The binder covers a patch of an FHA domain-containing protein from Corynebacterium, made up of one face of a helix and the strands and loops beside it. The binder is a helical miniprotein of 65 residues. All structures and outcomes here are computed, and none has been verified by experiment.

Target sequence: MRADVLNVNESQLASAQERILLEHSIDSGSRRFWVRGTATTGETLHVGQQGVSISHMQAKCMGREYTLDRPNPFRRERRIYDASGNEIIRTRPTFKGVLEITDMRPQQVPDVDAAFLTYCCALVDAPKRRRI

Starting binder: MSKKMKEILQAFLKQYKSFKKKGNTRMMKIFLIVFKLILKTEFGLSDEEVEKVVKIMEKEVEKEQ

This is the structural model for those sequences.
């Protein structure tokens, strides 16, 4: 399992950078997909399967709840909804394996949430050519 | 740089330039953050190596005039 740091606060007007230690299940031996983030404040972010498949996943980002759903079983398009049911992010992997973001409503989502959720989509929906 | 990483970089640049043309600076920021993470987690790049890749990418974006 590999730990990395997410840095989402790079604004010149904000002197502090928010750093998040990331962990995930890929190549860990786990049968289930998950991603976990821990901020320096101790606050956490998490994505995991809502059931037995990756088609329906749930997330909590520092208390804010989301779902990450694949509505079409023939496509890897994923739609991310906030707790009120608003679609905030839509992603689709390209044939080259890079994630395409086709819709985003940034004013309703903190940057740290958007970055974490998008990262999770890149991990779960990308081709099986991942490396450790 | 591997062939796989070159392909990912090219696909990323295409979408990043699209956000720039639309003036969507928030998406440029978020997309760059996620790309840096992918470089570190999938390709094992150090922070210094990531910085070099980002500089190359920024020069490629600036050539679009």
């Amino acid at each position: 399992m590999r730990a990395d740091v997410l840095n989402v606060n790079e604004s010149q007007l904000a002197s502090a950078q928010e750093r998040i230690l990331l962990e995930h299940s890929i190549d860990s031996g786990s049968r289930r997909f998950w991603v976990r983030g821990t901020a320096t404040t101790g606050e956490t972010l998490h994505v995991g399967q809502q059931g037995v498949s990756i088609s329906h996943m749930q997330a909590k980002c520092m208390g804010r709840e989301y779902t990450l759903d694949r509505p079409n079983p023939f496509r890897r398009e994923r739609r991310i909804y906030d707790a009120s049911g608003n679609e905030i992010i839509r992603t689709r992997p390209t044939f080259k394996g890079v994630l395409e973001i086709t819709d985003m409503r940034p004013q309703q989502v903190p940057d740290v949430d958007a970055a974490f959720l998008t990262y999770c989509c890149a991990l779960v929906d990308a081709p099986k050519r991942r490396r450790i | 740089m591997s062939k796989k990483m070159k392909e990912i970089l090219q696909a990323f640049l295409k979408q990043y330039k699209s956000f720039k043309k639309k003036g969507n600076t928030r998406m440029m920021k978020i997309f760059l953050i996620v790309f840096k993470l992918i470089l570190k987690t999938e390709f094992g790049l150090s922070d210094e190596e990531v910085e070099k890749v980002v500089k190359i990418m920024e020069k490629e974006v600036e050539k679009e005039q």

Each candidate is built on the parent sequence, meaning the best design so far, and is compared with it. Substitutions are always in the binder.

## Candidate 1

The I33K/K40E variant looks like a worse binder than the parent sequence. In the second helix, I33 rests against target L6, whereas lysine lies against V8, bringing a charge to a nonpolar spot. E40 loses the backbone hydrogen bond from K40 to target R2. Either change could be responsible.

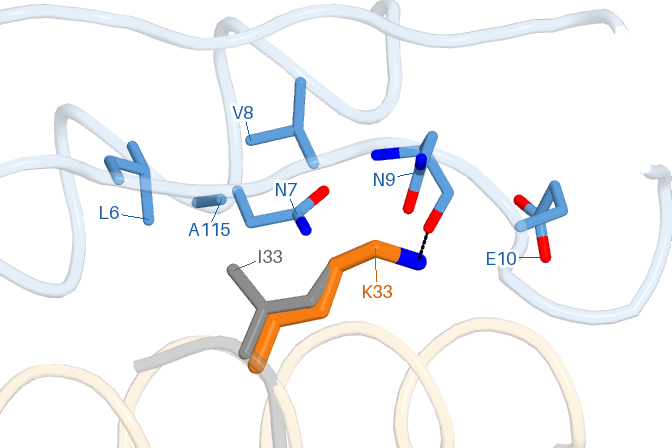
I33K near target L6 and V8, with the old side chain in gray, the new one in orange and target residues in blue. In every panel, a dashed line is a polar contact in that particular model; the discussion ignores those that don't recur across predictions.

## Candidate 2

With M27Y, the complex is predicted to form less readily. M27, early in the second helix, contacts target I101, but tyrosine reaches to M104 and P106. Binder Q15 also loses its hydrogen bond to the target L99 backbone. The ring may fit beside I101 less well than flexible methionine.

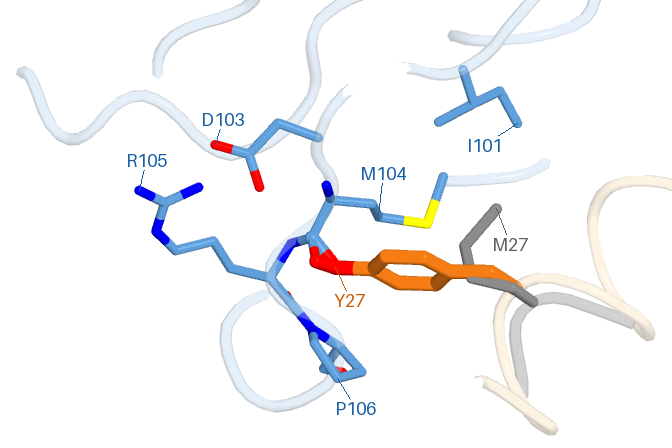
M27Y with target I101, M104 and P106.

## Candidate 3

A11F and R26H together seem strongly unfavorable to predicted binding. A11, in the first helix, sits against target V98. R26, in the second, forms a salt bridge with target D111 and hydrogen bonds to the P106 and V109 backbone. The variant cannot be placed reliably, so crowding at position 11 and loss of arginine's reach and charge are only possible explanations.

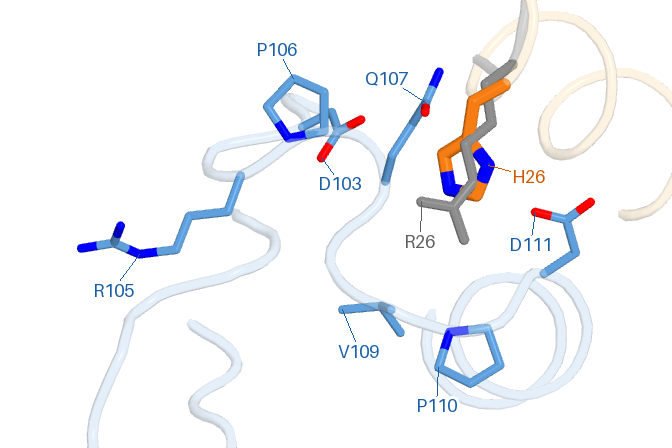
R26H with target P106, V109 and D111.

## Candidate 4

The I30F/E42N variant is expected to bind less well than its parent. I30 lies against A114 and A115 of the target helix, while E42 only grazes target L123, R130 and R131. Phenylalanine may be too bulky there, but the variant's position on the target is too uncertain to tell.

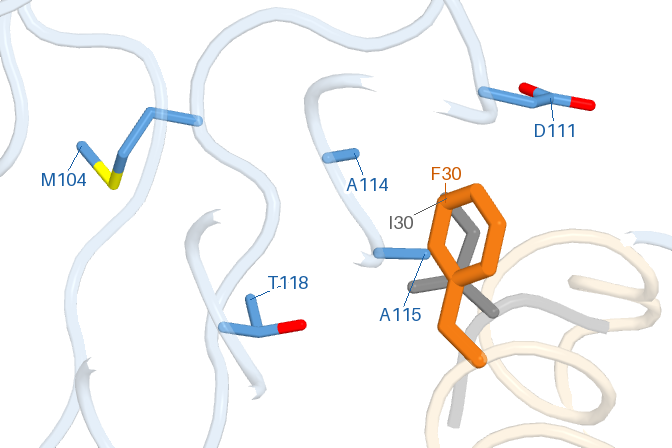
I30F with target A114 and A115.

## Candidate 5

If the binder takes I8T and I30V, the modelled complex forms less readily. Smaller, more polar threonine trades the contact between I8 and target V98 for a faint brush with K96 and V98. V30 still meets target A114 and A115. Both substitutions remove nonpolar surface, a plausible shared cost.

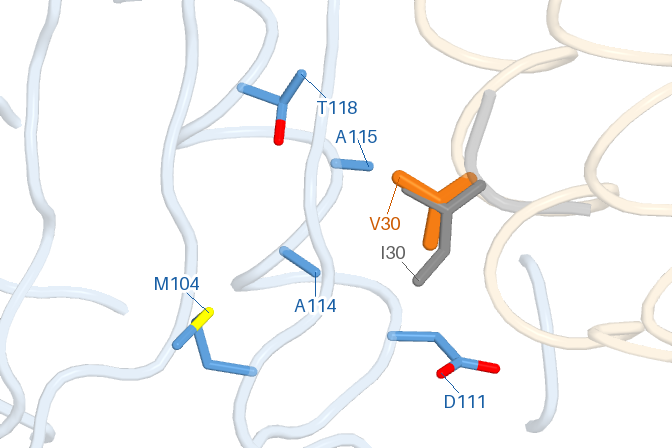
I30V with target A114, A115 and T118.

## Candidate 6

L37T appears inconsequential for predicted binding, and the parent sequence stays. L37, in the second helix, touches target L6, L22 and Y119. Threonine keeps L6 and Y119, and binder F19 gains contact with target I101. Reaching L22 is apparently dispensable here.

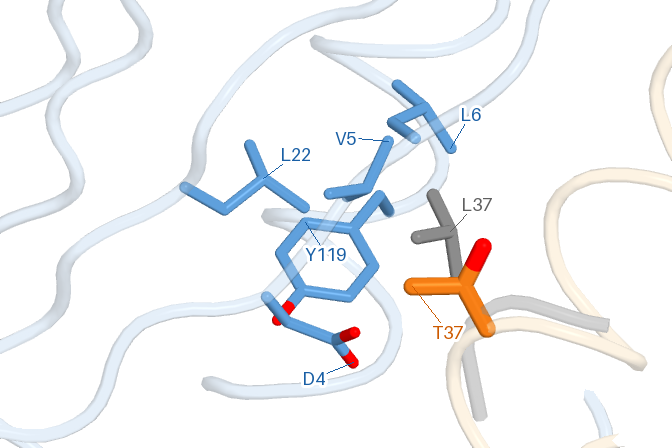
L37T with target L6, L22 and Y119.

## Candidate 7

The R26Y/V34L variant is predicted to be a weaker binder than its parent. Y26 keeps the hydrogen bond to the target V109 backbone and touches D111, but loses the salt bridge and the bond to P106. V34 sits against target A115, T118 and Y119, whereas leucine meets L99 and Y119. Lost charge pairing and altered fit could both contribute.

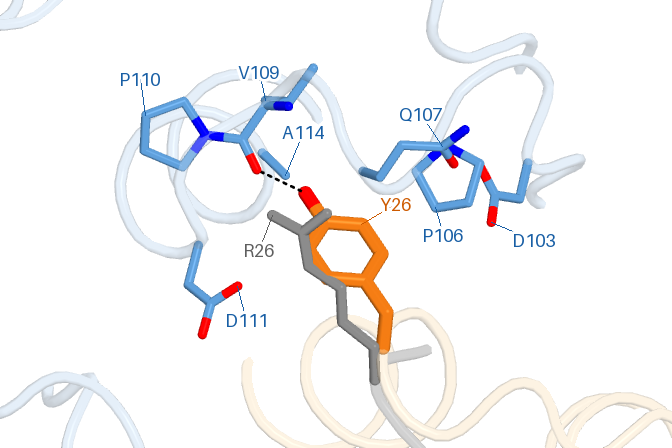
R26Y with target P106, V109 and D111.

## Candidate 8

With F12L, the complex is expected to form more readily. F12, in the first helix, only skims target V98, while leucine settles against it. Binder F35 gains target V98 and L99, and F19 gains I101, though L37 loses L22. The smaller side chain probably lets both helices sit better on this strand. F12L joins the parent sequence.

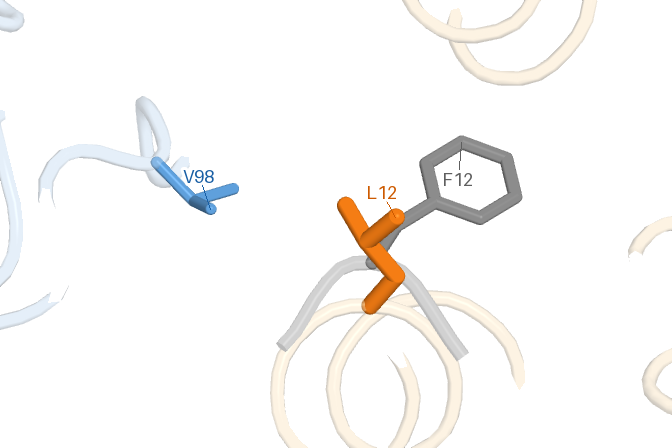
F12L with target V98.

## Candidate 9

F19Y and F43H together seem favorable to predicted binding. F19, in the first helix, lies against target I101. Tyrosine's added hydroxyl allows a hydrogen bond to that residue's backbone, while binder Q15 loses its own. H43 gives up the contact between F43 and target R129, and binder I38 gains target L123. The new bond is an appealing explanation, but neither substitution is tested alone. Both carry forward.

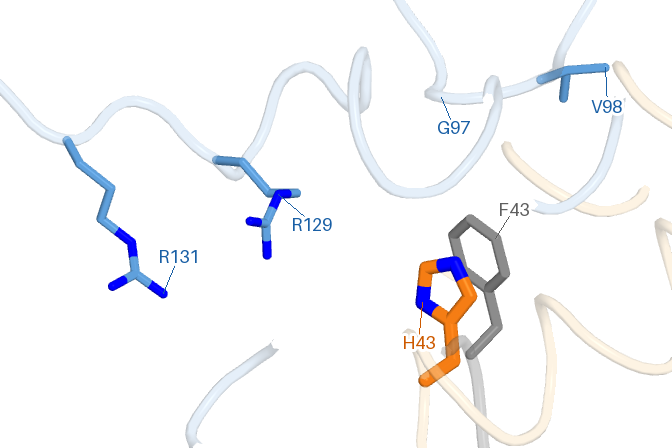
F43H with target V98, R129 and R131.

## Candidate 10

The I30L/H43Y variant looks like a poorer binder than its parent in the model. L30 keeps target A114 and A115 but exchanges D111 for I101 and T118. Neither residue at position 43 holds a lasting contact. The binder shifts, and its first helix loses contacts, including the Y19 hydrogen bond. Leucine's different branching may drive that movement.

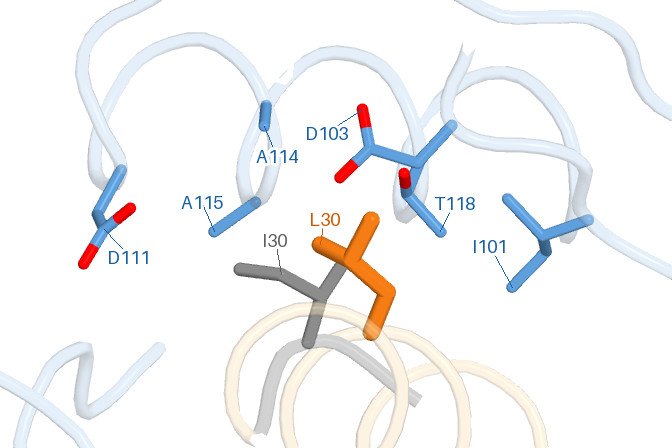
I30L with target I101, A114, A115 and T118.

## Candidate 11

With I38L, the complex is predicted to form far less readily. I38, in the second helix, meets target Y119, A122 and L123, and leucine misses L123. Binder E42 also loses L123, and T41 loses target H24. Since the two side chains are isomers, shape is the likely cause.

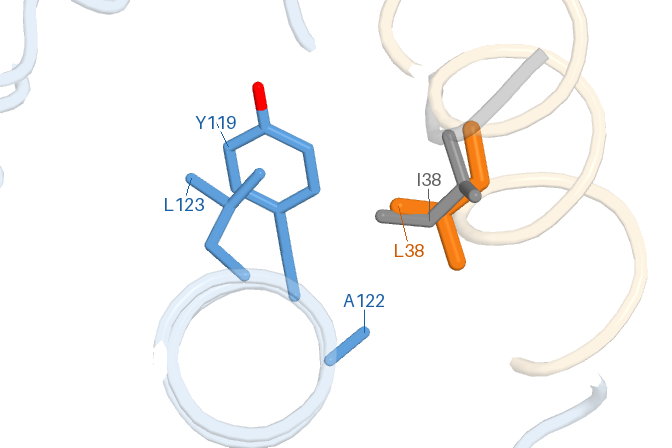
I38L with target Y119, A122 and L123.

## Candidate 12

K29N with I33F appears highly unfavorable to modelled binding. K29, in the second helix, touches target V8 and forms a salt bridge with D111, and neutral asparagine keeps neither. F33 leaves target V8 for S11, L13, A115 and Y119, while binder V34, L37 and I38 each lose contact with a partner. The ring may displace its neighbors, compounding the lost charge.

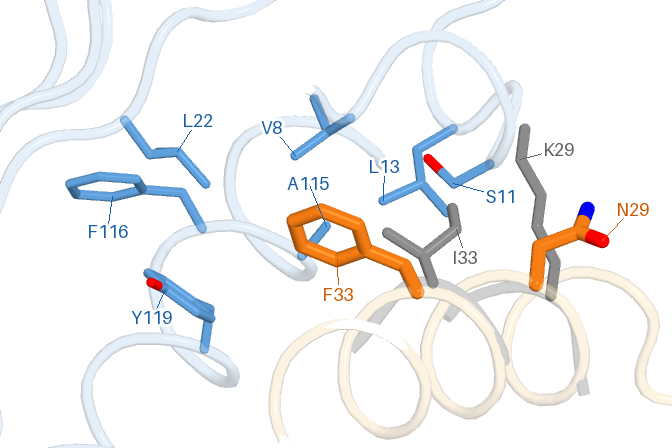
I33F and K29N with target V8, L13, A115 and Y119.

## Candidate 13

The R26V/K40Y variant is expected to bind much less well than its parent. Here R26 has salt bridges with target D103 and D111, plus its backbone hydrogen bonds. Valine keeps only a contact with target P106. Position 40 is marginal before and after, so arginine is the likelier loss, though it is not isolated.

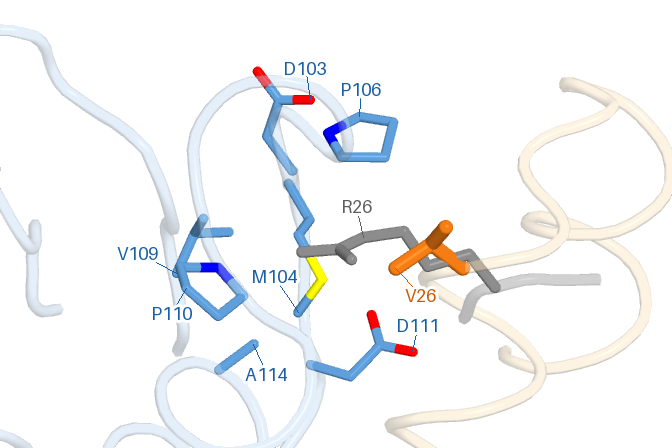
R26V with target D103, P106 and D111.

## Candidate 14

If the binder takes M27Q and I33L, the predicted complex forms less readily. Q27 keeps target D103 but swaps methionine's nonpolar contact with I101 for a hydrogen bond to its backbone. L33 only grazes target V8 and its surroundings, and binder I38 loses target L123. The new bond may not repay the looser fit.

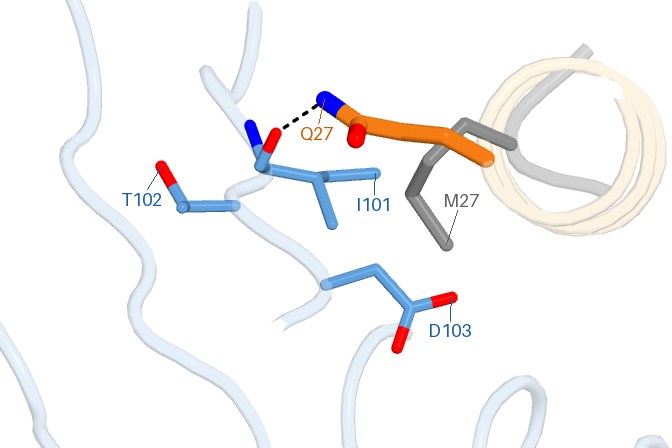
M27Q with target I101 and D103.

## Candidate 15

E7M and V34L together seem very unfavorable to predicted binding. In the first helix, methionine contacts target F95 where E7 meets K96, and it removes a charge that complements that lysine. L34 keeps target T118 and Y119 but loses A115, as in candidate 7. Binder A11 and F31 lose target V98. The blame cannot be divided.

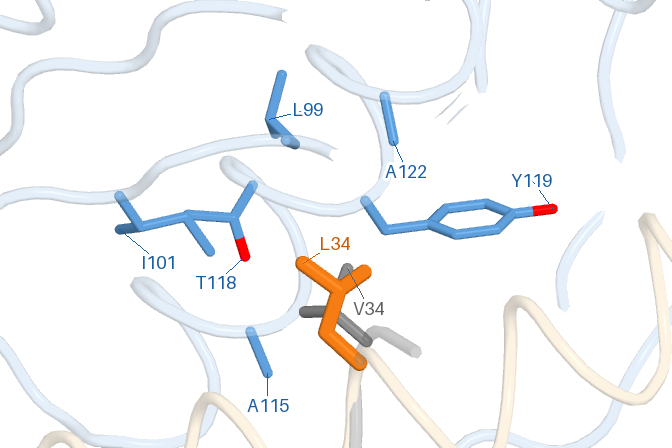
V34L with target A115, T118 and Y119.

## Candidate 16

The V34A variant looks like a far worse binder than its parent in the model. Alanine loses target A115 and scarcely reaches T118 and Y119, although binder I33 picks up A115. Together with the leucine candidates, this suggests a site sized for valine.

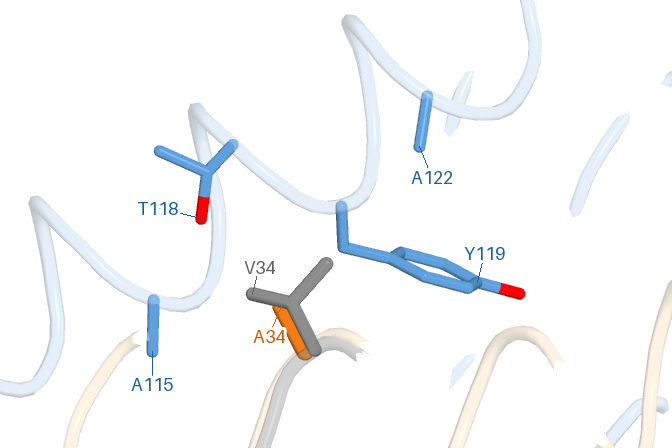
V34A with target A115, T118 and Y119.

## Candidate 17

With K29A and I38Q, the complex is expected to form much less readily. A29 loses target V8 and the D111 salt bridge. Q38 leaves target Y119, A122 and L123 and hydrogen bonds to the G97 backbone. That bond probably cannot make up for both the charge pair and the hydrophobic contacts.

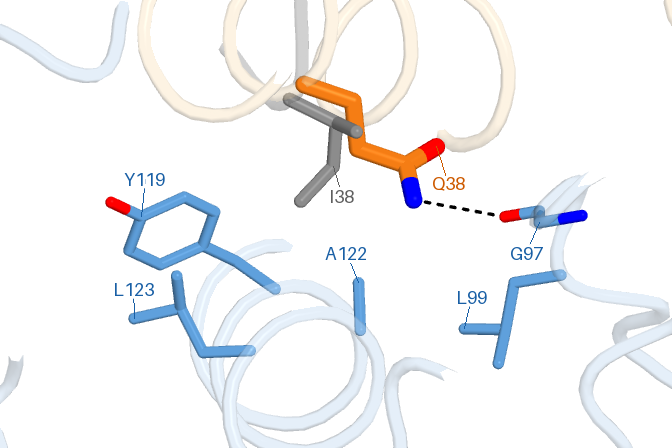
I38Q with target G97, Y119, A122 and L123.

## Candidate 18

Q15V with E62A appears favorable to predicted binding. In this parent, Q15 lies against target E100 without its original backbone hydrogen bonds, and the smaller valine keeps that contact. Binder A11 gains target F95. Position 62, in the third helix, stays clear of the target. The first helix may sit more snugly, but the contacts explain little and neither substitution is isolated. Both are kept.

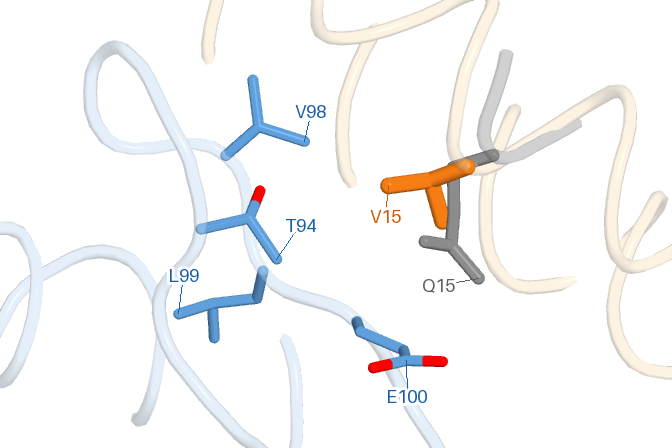
Q15V with target V98, L99 and E100.

## The resulting design

Candidate 18 is the best overall, carrying F12L, Q15V, F19Y, F43H and E62A. It is predicted to bind far better than the starting design, with a confidently modelled interface.

Final binder: MSKKMKEILQALLKVYKSYKKKGNTRMMKIFLIVFKLILKTEHGLSDEEVEKVVKIMEKEVAKEQ

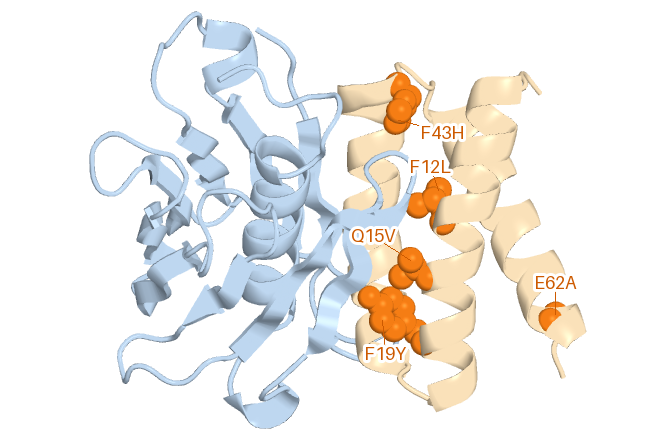
The final complex, with the target in pale blue, the binder in pale orange and side chains that differ from the start as orange spheres.

## What the target favors

The predictions favor a closely fitted, hydrophobic second helix. The clearest preferences are valine at binder position 34, against target A115, T118 and Y119, and isoleucine at 38, against Y119, A122 and L123. Methionine at 27, beside target I101, also beats both alternatives. Isoleucine looks best at 30 and 33, though those positions only change alongside others. Position 37 tolerates threonine.

Binder R26 and K29 supply long, positive side chains for target D111, and R26 also reaches D103 and the nearby backbone. Every candidate that replaces either fares worse, always with a second substitution present.

Along the target strand from V98 to I101, the predictions favor leucine over phenylalanine at binder position 12. The best design also has compact A11 and V15 there, with Y19 hydrogen bonding to the backbone.

They argue against removing the positive pair, adding aromatic bulk at 27, 30 or 33, and trading hydrophobic contacts for a hydrogen bond at 27 or 38. Even leucine is a poor stand-in for the valine and isoleucines that face this target's helix.